# Nanobody design review: an alphaproteobacterial aldehyde-activating protein

The target is an aldehyde-activating protein from Alphaproteobacteria, or possibly one domain of it: MLISGQCLCGAVHYRGETEPQFQVKCYCTDCRKSSAAGHAAMMGFAREAIAVSGEVKEFHSRADSGTEVARAFCPICGSGIYSKNAAMPHLIFLRASTLDNPDLFAPQIVVWAARAPSWDPVAKGIQAFSEGPPRG

The starting nanobody is: QVQLVEYGGGSVQAGGYLRLSCVASGSLSSLFEVGWYRQAPGKERELVASIFFPDSTFYADSVKGRFTISRDNAKNTVYLQMNSLKPEDTAVYYCAAVYFYNMTEQYWGQGTQVTVSS

Modelled complex:
Amino acid sequence: MLISGQCLCGAVHYRGETEPQFQVKCYCTDCRKSSAAGHAAMMGFAREAIAVSGEVKEFHSRADSGTEVARAFCPICGSGIYSKNAAMPHLIFLRASTLDNPDLFAPQIVVWAARAPSWDPVAKGIQAFSEGPPRG
Amino acid sequence: QVQLVEYGGGSVQAGGYLRLSCVASGSLSSLFEVGWYRQAPGKERELVASIFFPDSTFYADSVKGRFTISRDNAKNTVYLQMNSLKPEDTAVYYCAAVYFYNMTEQYWGQGTQVTVSS
Repeated sequence: MLISGQCLCGAVHYRGETEPQFQVKCYCTDCRKSSAAGHAAMMGFAREAIAVSGEVKEFHSRADSGTEVARAFCPICGSGIYSKNAAMPHLIFLRASTLDNPDLFAPQIVVWAARAPSWDPVAKGIQAFSEGPPRG
Repeated sequence: QVQLVEYGGGSVQAGGYLRLSCVASGSLSSLFEVGWYRQAPGKERELVASIFFPDSTFYADSVKGRFTISRDNAKNTVYLQMNSLKPEDTAVYYCAAVYFYNMTEQYWGQGTQVTVSS
């Protein structure tokens, strides 16, 4: 399938002729804050299958596990474009909100469901994972 | 929290084969991904192959066509079939798992040595 998208101002755009490897909504705090929404809607692709054009800026942080996460955004308009997660080095996660055709996003799972704010509830009928039990 | 144990390492001659097993302490259904990494002395650990939700696979270019990853959910085990082995495949092989509920955290096995002699 043809995947394409762009930031609000159009300076950053991406394209790929591929199928998404998986599709997820993440309600974790980092995803909520970096999306400026109740959750991040993300499509996972093989990194080599997606060509990103235009200048992005990456914000690098470490998750509680120590894993490095890079979140790319357009430095002109601020739109979040993708993230890269060192725990899954073969994948790039595109923000579904930037798709030229947003209806291509078909989420299969929800993660960190316990953190969903009351105004952005988890939809019924989708497999959801809470933040998980404590490690014993 | 999953515990992973690798089995099946050993020494073989070039052109030979080995099958590695990664046995998980719990159901594979809670795991987003199980991947095989390898690390040769003095080199960075690299992802070799993985199997991940829903039934997707990844192979590094260096092993594509020679290695096959698979899983047996009933045995909570992920396999790496390594065919046409080359001396450059010599490394410690580790399995690593990622849970659905925290995709930024990896859980690692202890590693198993694979040695391929010419």

Numbering runs sequentially along each chain and follows no antibody scheme. Target residues are always labelled as such; all others belong to the binder.

The site has a hydrophobic patch, formed by target F22, V24, M88, L91 and I109, that faces CDR1 and CDR2. Polar target residues Q21, E48, H90 and Q108 border it. CDR3 reaches target W112 and the target loop from F129 to P133, then runs past target N85, S65, T67 and A87.

None of these nanobodies has been made or assayed, so all structures and binding effects are predictions. Each candidate is built from and compared with the reference, the best design up to that point.

## CDR2 and the base of CDR3

Candidate 1 makes the replacement P54->N in CDR2, where the proline only grazes target Q21 and Q108. It is predicted to strengthen binding and becomes the reference. N54 hydrogen-bonds to the backbone of target Q21, while F32 gains contact with target I109, F53 with target F22 and S56 with target Q21. L47 loses target P89, and F52 loses target H90. Unlike proline, asparagine can donate hydrogen bonds, and its freer backbone may help the loop settle.

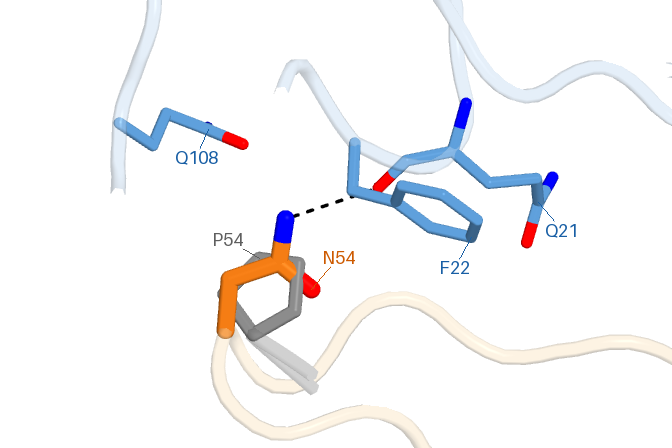
P54->N beside target Q21, F22 and Q108, with the old side chain gray, the new one orange and target residues blue. Each close-up shows one of several predicted models, with close polar atoms joined by dashes; the text counts only contacts that most of the models share.

Candidate 2 combines S30->L in CDR1 with V98->G in CDR3. S30 has no lasting target contact, and V98 brushes target A87 and M88. The modelled interface deteriorates, so both are dropped. Neither new residue engages the target, although N54 gains a hydrogen bond to target Q108. Glycine may loosen the base of CDR3, but the leucine could also contribute.

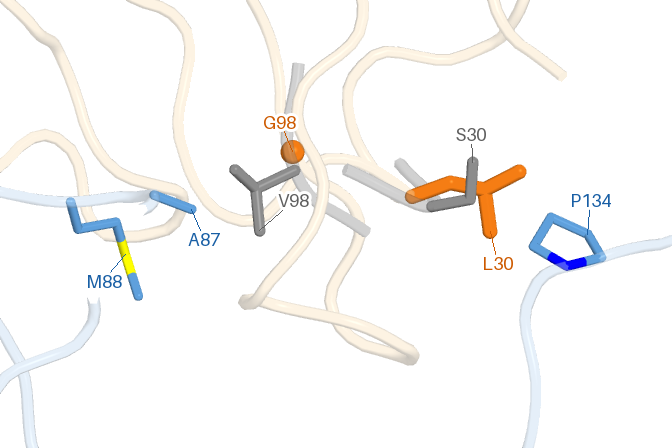
S30->L and V98->G, shown with target A87, M88 and P134.

Candidate 3 pairs F58->Y in CDR2 with F100->M in CDR3. F58 rests against target A46 and H90, and F100 against target I109, V111 and F129. The pair is predicted to improve binding and is carried forward.

Y58 keeps the ring's contacts and adds a hydrogen bond to target E48, whose carboxylate suits a hydroxyl donor. M100 retains target I109 and F129 but loses target V111. Elsewhere, E33 meets target M88, F53 reaches target V24 and N54 bonds to target Q108. The hydroxyl is a plausible source of the gain, though neither replacement is tried alone.

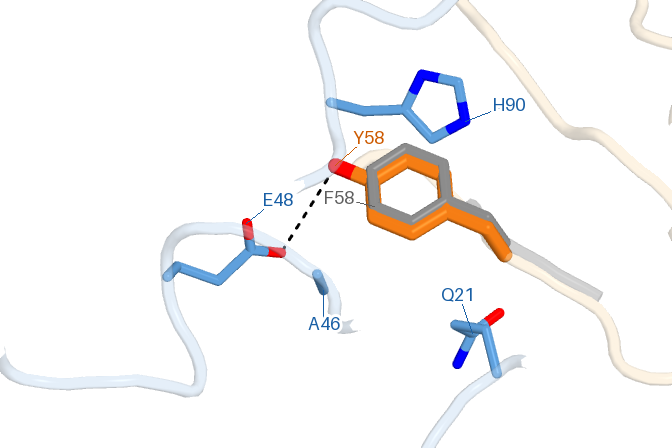
F58->Y among target Q21, A46, E48 and H90.

Candidate 4 introduces S50->R and N54->L in CDR2. S50 lightly touches target H90, while N54 hydrogen-bonds to target Q108 and the backbone of target Q21. Predicted binding weakens sharply, and the reference stands. The binder cannot be placed reliably, so there are no new contacts to interpret. Arginine may crowd target H90, and a leucine side chain cannot supply the amide's hydrogen bonds.

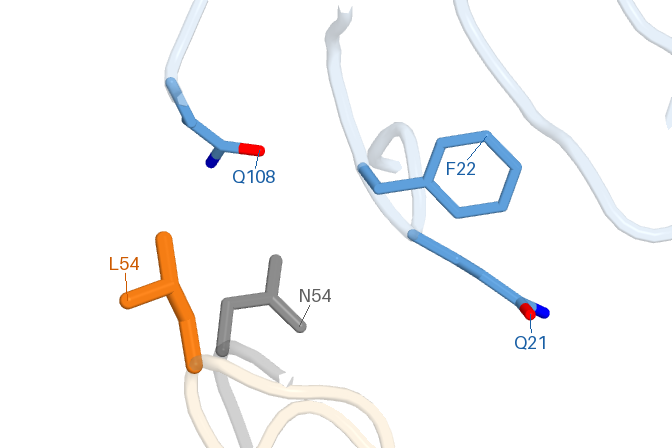
N54->L, shown with target Q21, F22 and Q108.

## The hydrophobic patch and its polar border

Candidate 5 carries F32->V in CDR1 and V98->I. F32 lies against target F22, M88 and I109, and V98 against target M88. Predicted binding is essentially unchanged, and neither is kept. V32 retains only target F22, but I98 covers target A87 and M88, and M103 gains target F22. Extra CDR3 packing may offset the missing ring.

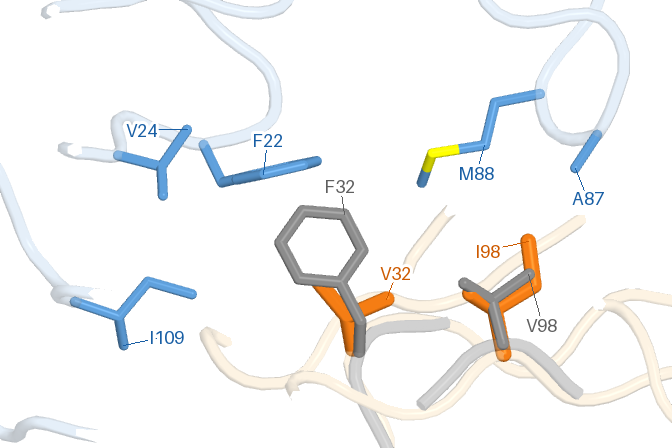
F32->V and V98->I with target F22, V24, A87, M88 and I109.

Candidate 6 replaces two CDR2 serines, S50->E and S56->F. S50 skims target H90, whereas S56 hydrogen-bonds to both backbone and side chain of target Q21. The modelled interface deteriorates markedly, and the pair is discarded. E50 bonds to target H90 as E33 loses its own bond there, suggesting that the carboxylates compete. F56 still touches target Q21 but makes neither hydrogen bond. Either disruption could account for the result.

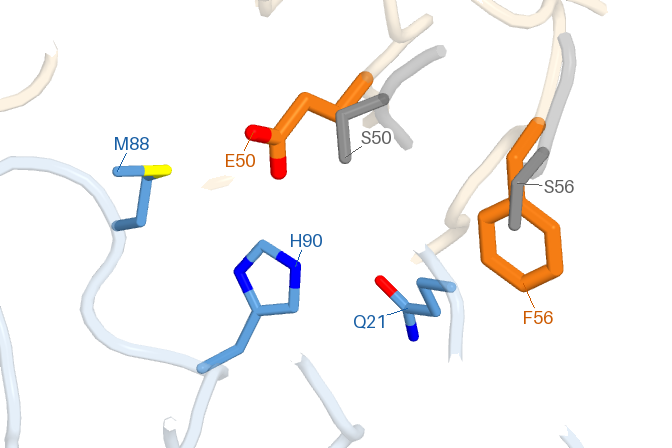
S56->F and S50->E with target Q21, M88 and H90.

## CDR3 and the target loops

Candidate 7 places E105->R and Y107->R at the end of CDR3. E105 contacts target S65, and Y107 has no persistent partner. Together they are predicted to strengthen binding, and both enter the reference. R105 still touches target S65, R107 remains unengaged, and S50 gains a hydrogen bond to target H90. The local contacts do not explain the gain; a more positive overall charge might contribute.

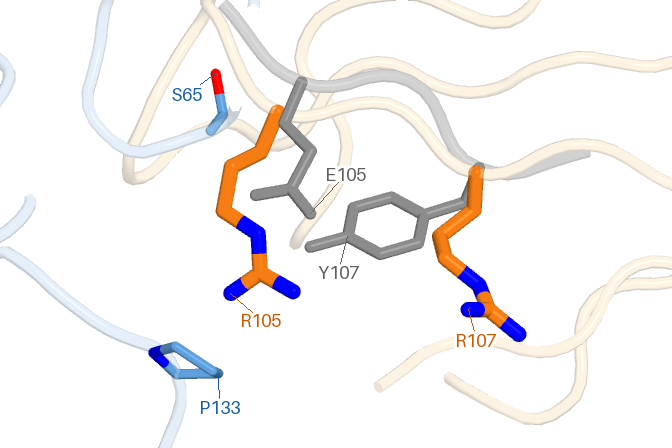
E105->R and Y107->R with target S65 and P133.

Candidate 8 makes M100->P and Y101->R. M100 sits against target I109 and F129. Y101 lies along target E131, G132 and P133, with its backbone bonded to target W112. The pair is predicted to impair binding severely and is not adopted. The binder shifts: P100 keeps only target F129, and R101 keeps target E131 and the backbone bond. Proline's restricted backbone may distort CDR3, although arginine's share is unresolved.

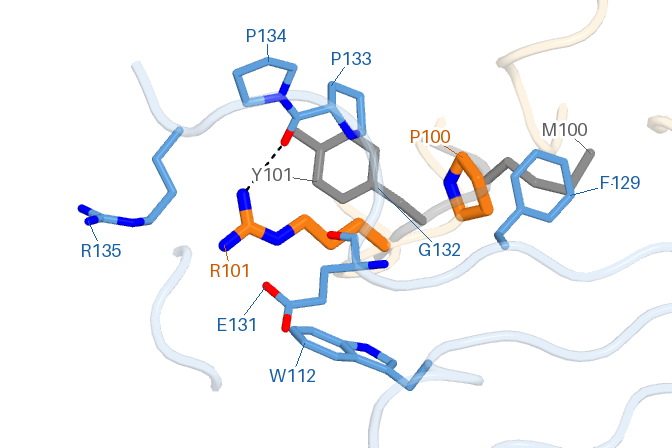
Y101->R and M100->P with target W112, F129 and E131 through R135.

Candidate 9 tries Y99->R and Q106->I. Y99 makes no consistent contact, while Q106 touches target A87 and hydrogen-bonds to its backbone. The prediction hardly moves, leaving the reference in place. R99 finds no partner, and I106 only grazes target A87. The glutamine's bond appears dispensable, unless the added charge compensates for it.

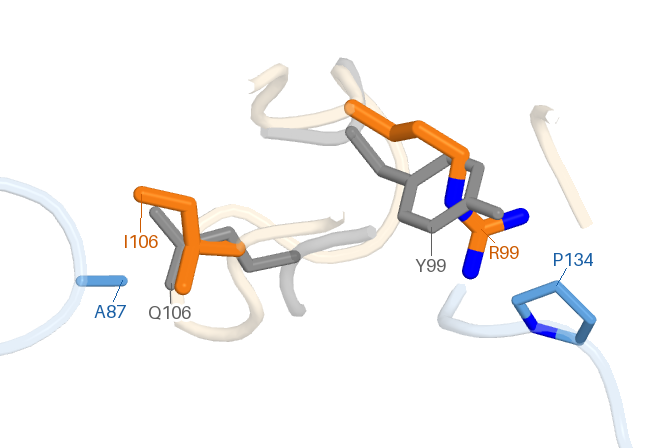
Q106->I and Y99->R with target A87 and P134.

Candidate 10 makes Y101->D alone, removing the ring that lies along target E131 to P133. Modelled binding stays level, and tyrosine is retained. D101 touches target E131 and G132 and bonds to the latter's backbone, but loses target P133 and the backbone bond to target W112. The new hydrogen bond may balance those losses.

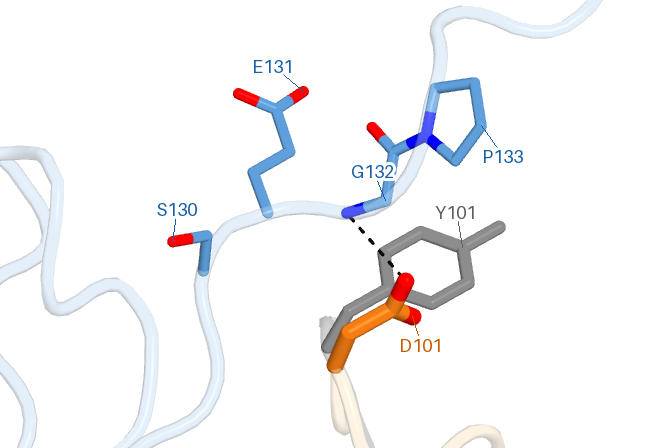
Y101->D beside target S130, E131, G132 and P133.

## The tips of CDR2 and CDR3

Candidate 11 applies F53->P to a ring that spans target F22, V24, Q108 and I109. This single replacement is predicted to weaken binding greatly and is rejected. P53 reaches only target F22. F32 also loses target V24, and hydrogen bonds from S50 to target H90 and S56 to target Q21 disappear. Proline probably leaves the hydrophobic patch underfilled while disturbing the surrounding loop.

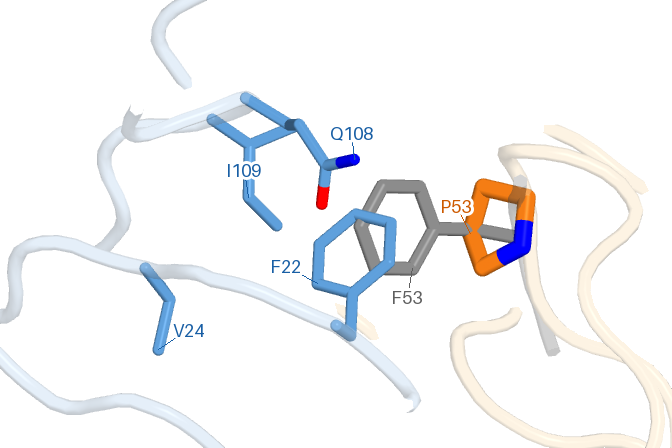
F53->P with target F22, V24, Q108 and I109.

Candidate 12 restores the starting residue with N54->P, replacing the amide bonded to target Q21 and Q108. The modelled interface deteriorates, so asparagine stays. P54 makes only glancing contacts, F32 loses target V24 and I109, and E33 loses target M88. L47 regains target P89 and F52 regains target H90. This mirrors candidate 1 and suggests that position 54 influences how the neighboring loops sit.

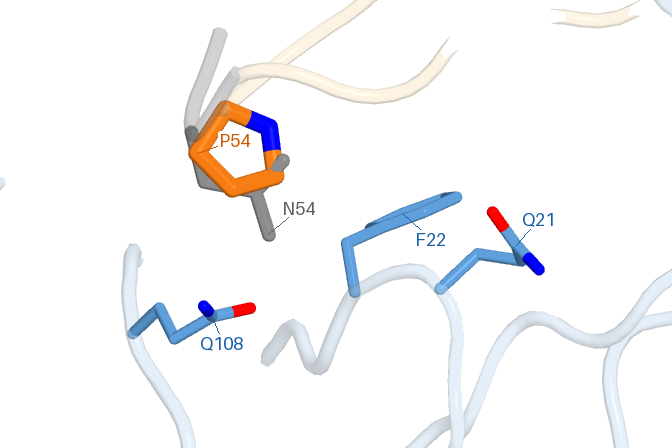
N54->P beside target Q21, F22 and Q108.

Candidate 13 joins S29->H in CDR1 with Y101->H. S29 just reaches target F129, and Y101 covers target E131 to P133. No appreciable change in binding is predicted, and neither is adopted. H29 has no stable contact, while H101 keeps target E131 and the backbone bond to target W112. As with aspartate, the tyrosine's wider coverage seems unnecessary.

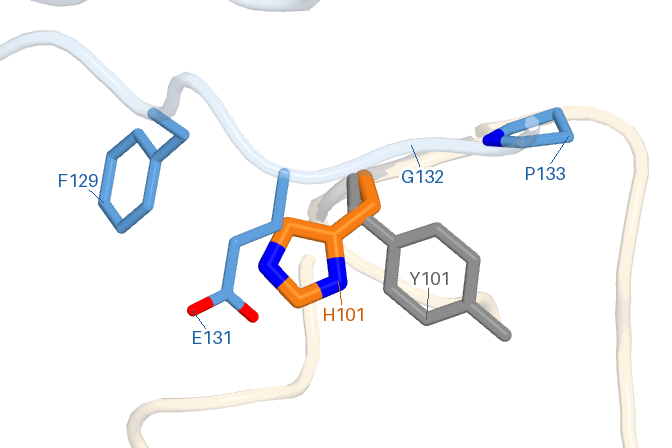
Y101->H with target F129, E131, G132 and P133.

Candidate 14 combines F53->M and S56->P. F53 covers target F22, V24, Q108 and I109, and S56 hydrogen-bonds to target Q21. Predicted binding is greatly impaired, and the reference holds. M53 touches only target I109, and P56 loses the serine's bonds. Methionine may be a poor substitute for a broad ring here, but the proline prevents a clean attribution.

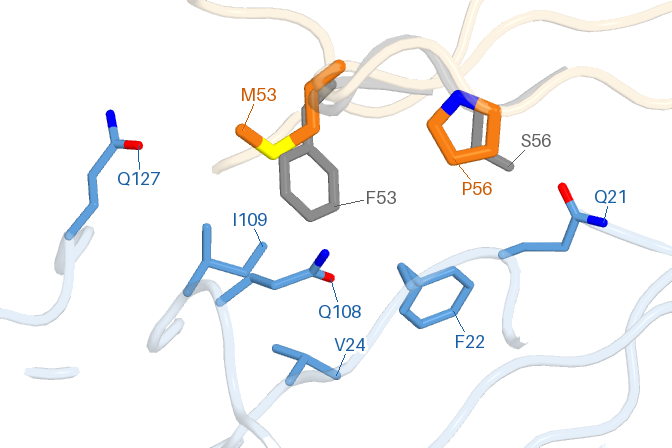
F53->M and S56->P with target Q21, F22, V24, Q108, I109 and Q127.

## Around the hydrophobic patch

Candidate 15 makes F32->I and, in CDR3, T104->V. F32 contacts target F22, V24, M88 and I109. T104 rests on target A63 and T67, bonding through its backbone to target S65 and T67 and through its hydroxyl to target S65. The pair is predicted to weaken binding and is set aside.

I32 keeps only target F22, and V104 merely touches target S65. Valine resembles threonine in shape but lacks the hydroxyl, which may hold this segment in place. Since candidate 5 tolerates a smaller residue at 32, position 104 is the likelier cause, though I98 may have compensated there.

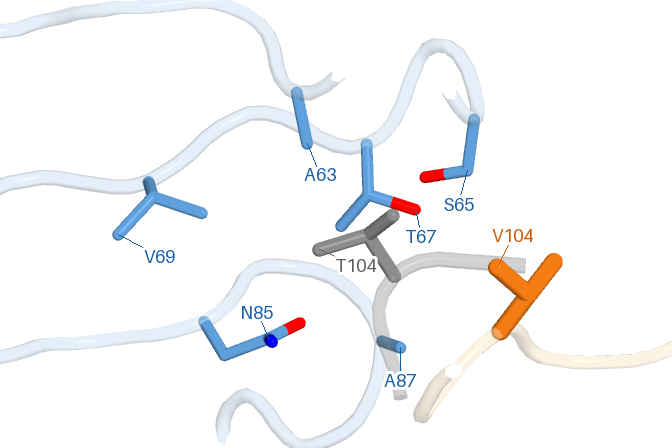
T104->V among target A63, S65, T67, V69, N85 and A87.

Candidate 16, S50->G, removes a hydroxyl bonded to target H90. Binding is predicted to remain much the same, and serine stays. G50 makes no regular contact, and Y58 loses its bond to target E48. Neither bond seems essential here, which cautions against crediting candidate 3 to tyrosine alone.

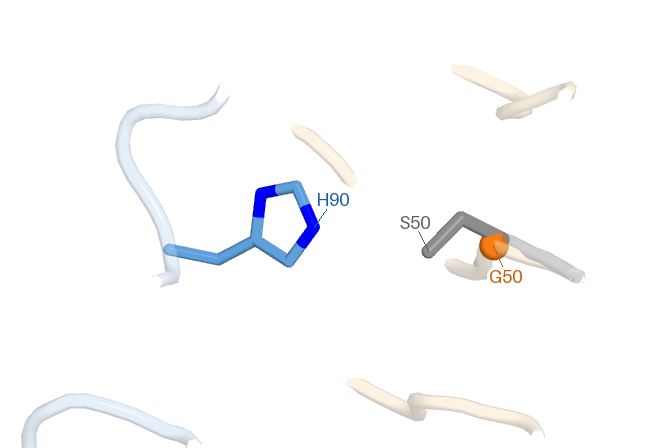
S50->G next to target H90.

Candidate 17 makes M100->L where methionine contacts target I109 and F129. The modelled interface is about as favorable as before, so the reference is unchanged. L100 keeps only target F129, and S50 loses its bond to target H90. Reaching target I109 from here appears optional, so that loss alone is unlikely to explain candidate 8.

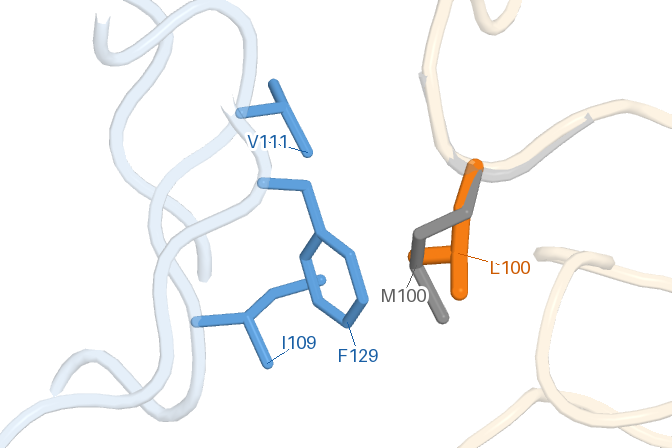
M100->L with target I109, V111 and F129.

Candidate 18 replaces two CDR2 aromatics, F52->S and Y58->N. F52 lies against target Q21, F22 and L91, while Y58 touches target A46 and H90 and bonds to target E48. The modelled interface deteriorates severely, and both are rejected. S52 is out of contact, and N58 keeps target H90 and bonds to target Q21. F53 loses target V24 and Q108, and N54 loses its bond to target Q108. One or both rings probably help seat the whole loop.

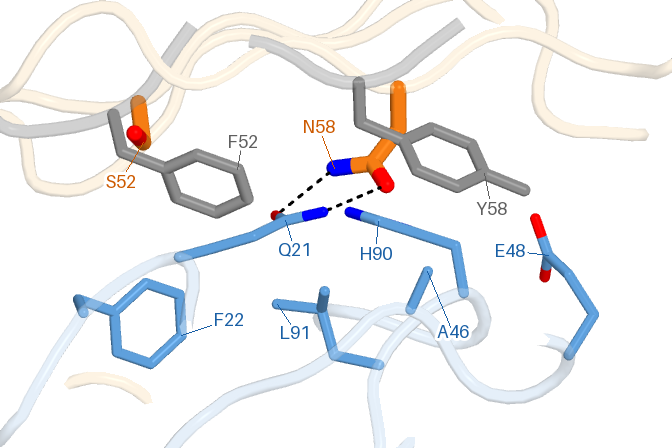
Y58->N and F52->S with target Q21, F22, A46, E48, H90 and L91.

## What the site favors

The best design overall is candidate 7, which carries P54->N, F58->Y, F100->M, E105->R and Y107->R and is predicted to bind far better than the starting nanobody. Its interface is modelled with confidence.

Its sequence is: QVQLVEYGGGSVQAGGYLRLSCVASGSLSSLFEVGWYRQAPGKERELVASIFFNDSTYYADSVKGRFTISRDNAKNTVYLQMNSLKPEDTAVYYCAAVYMYNMTRQRWGQGTQVTVSS

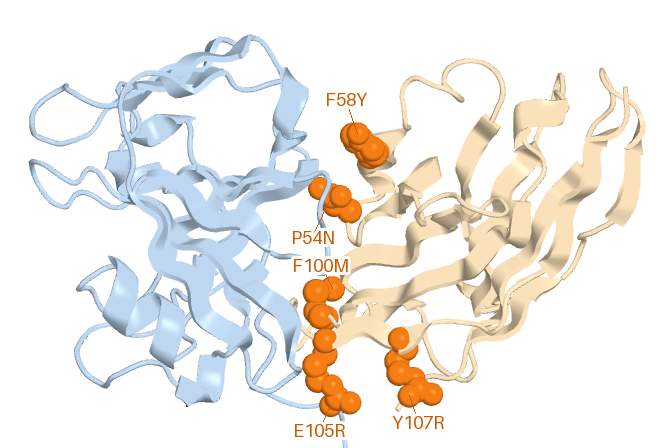
The whole complex, with the target pale blue, the binder pale orange and side chains that differ from the start as orange spheres.

The predictions favor an aromatic CDR2 edged with small hydrogen-bonding residues. Single replacements support F53 on the hydrophobic patch and N54 beside target Q21 and Q108, though each is isolated only against proline. Paired replacements suggest keeping rings at 52 and 58, serine at 56 for target Q21, and threonine at 104 for target S65 and T67.

The models accept methionine or leucine at 100, varied side chains at 101, and valine at 32 when accompanied by isoleucine at 98. They favor arginines at 105 and 107 as a pair, and a small residue at 50. They argue against proline at 53 or 54 and, less conclusively, against proline at 56 or 100, glycine at 98, and long charged side chains at 50.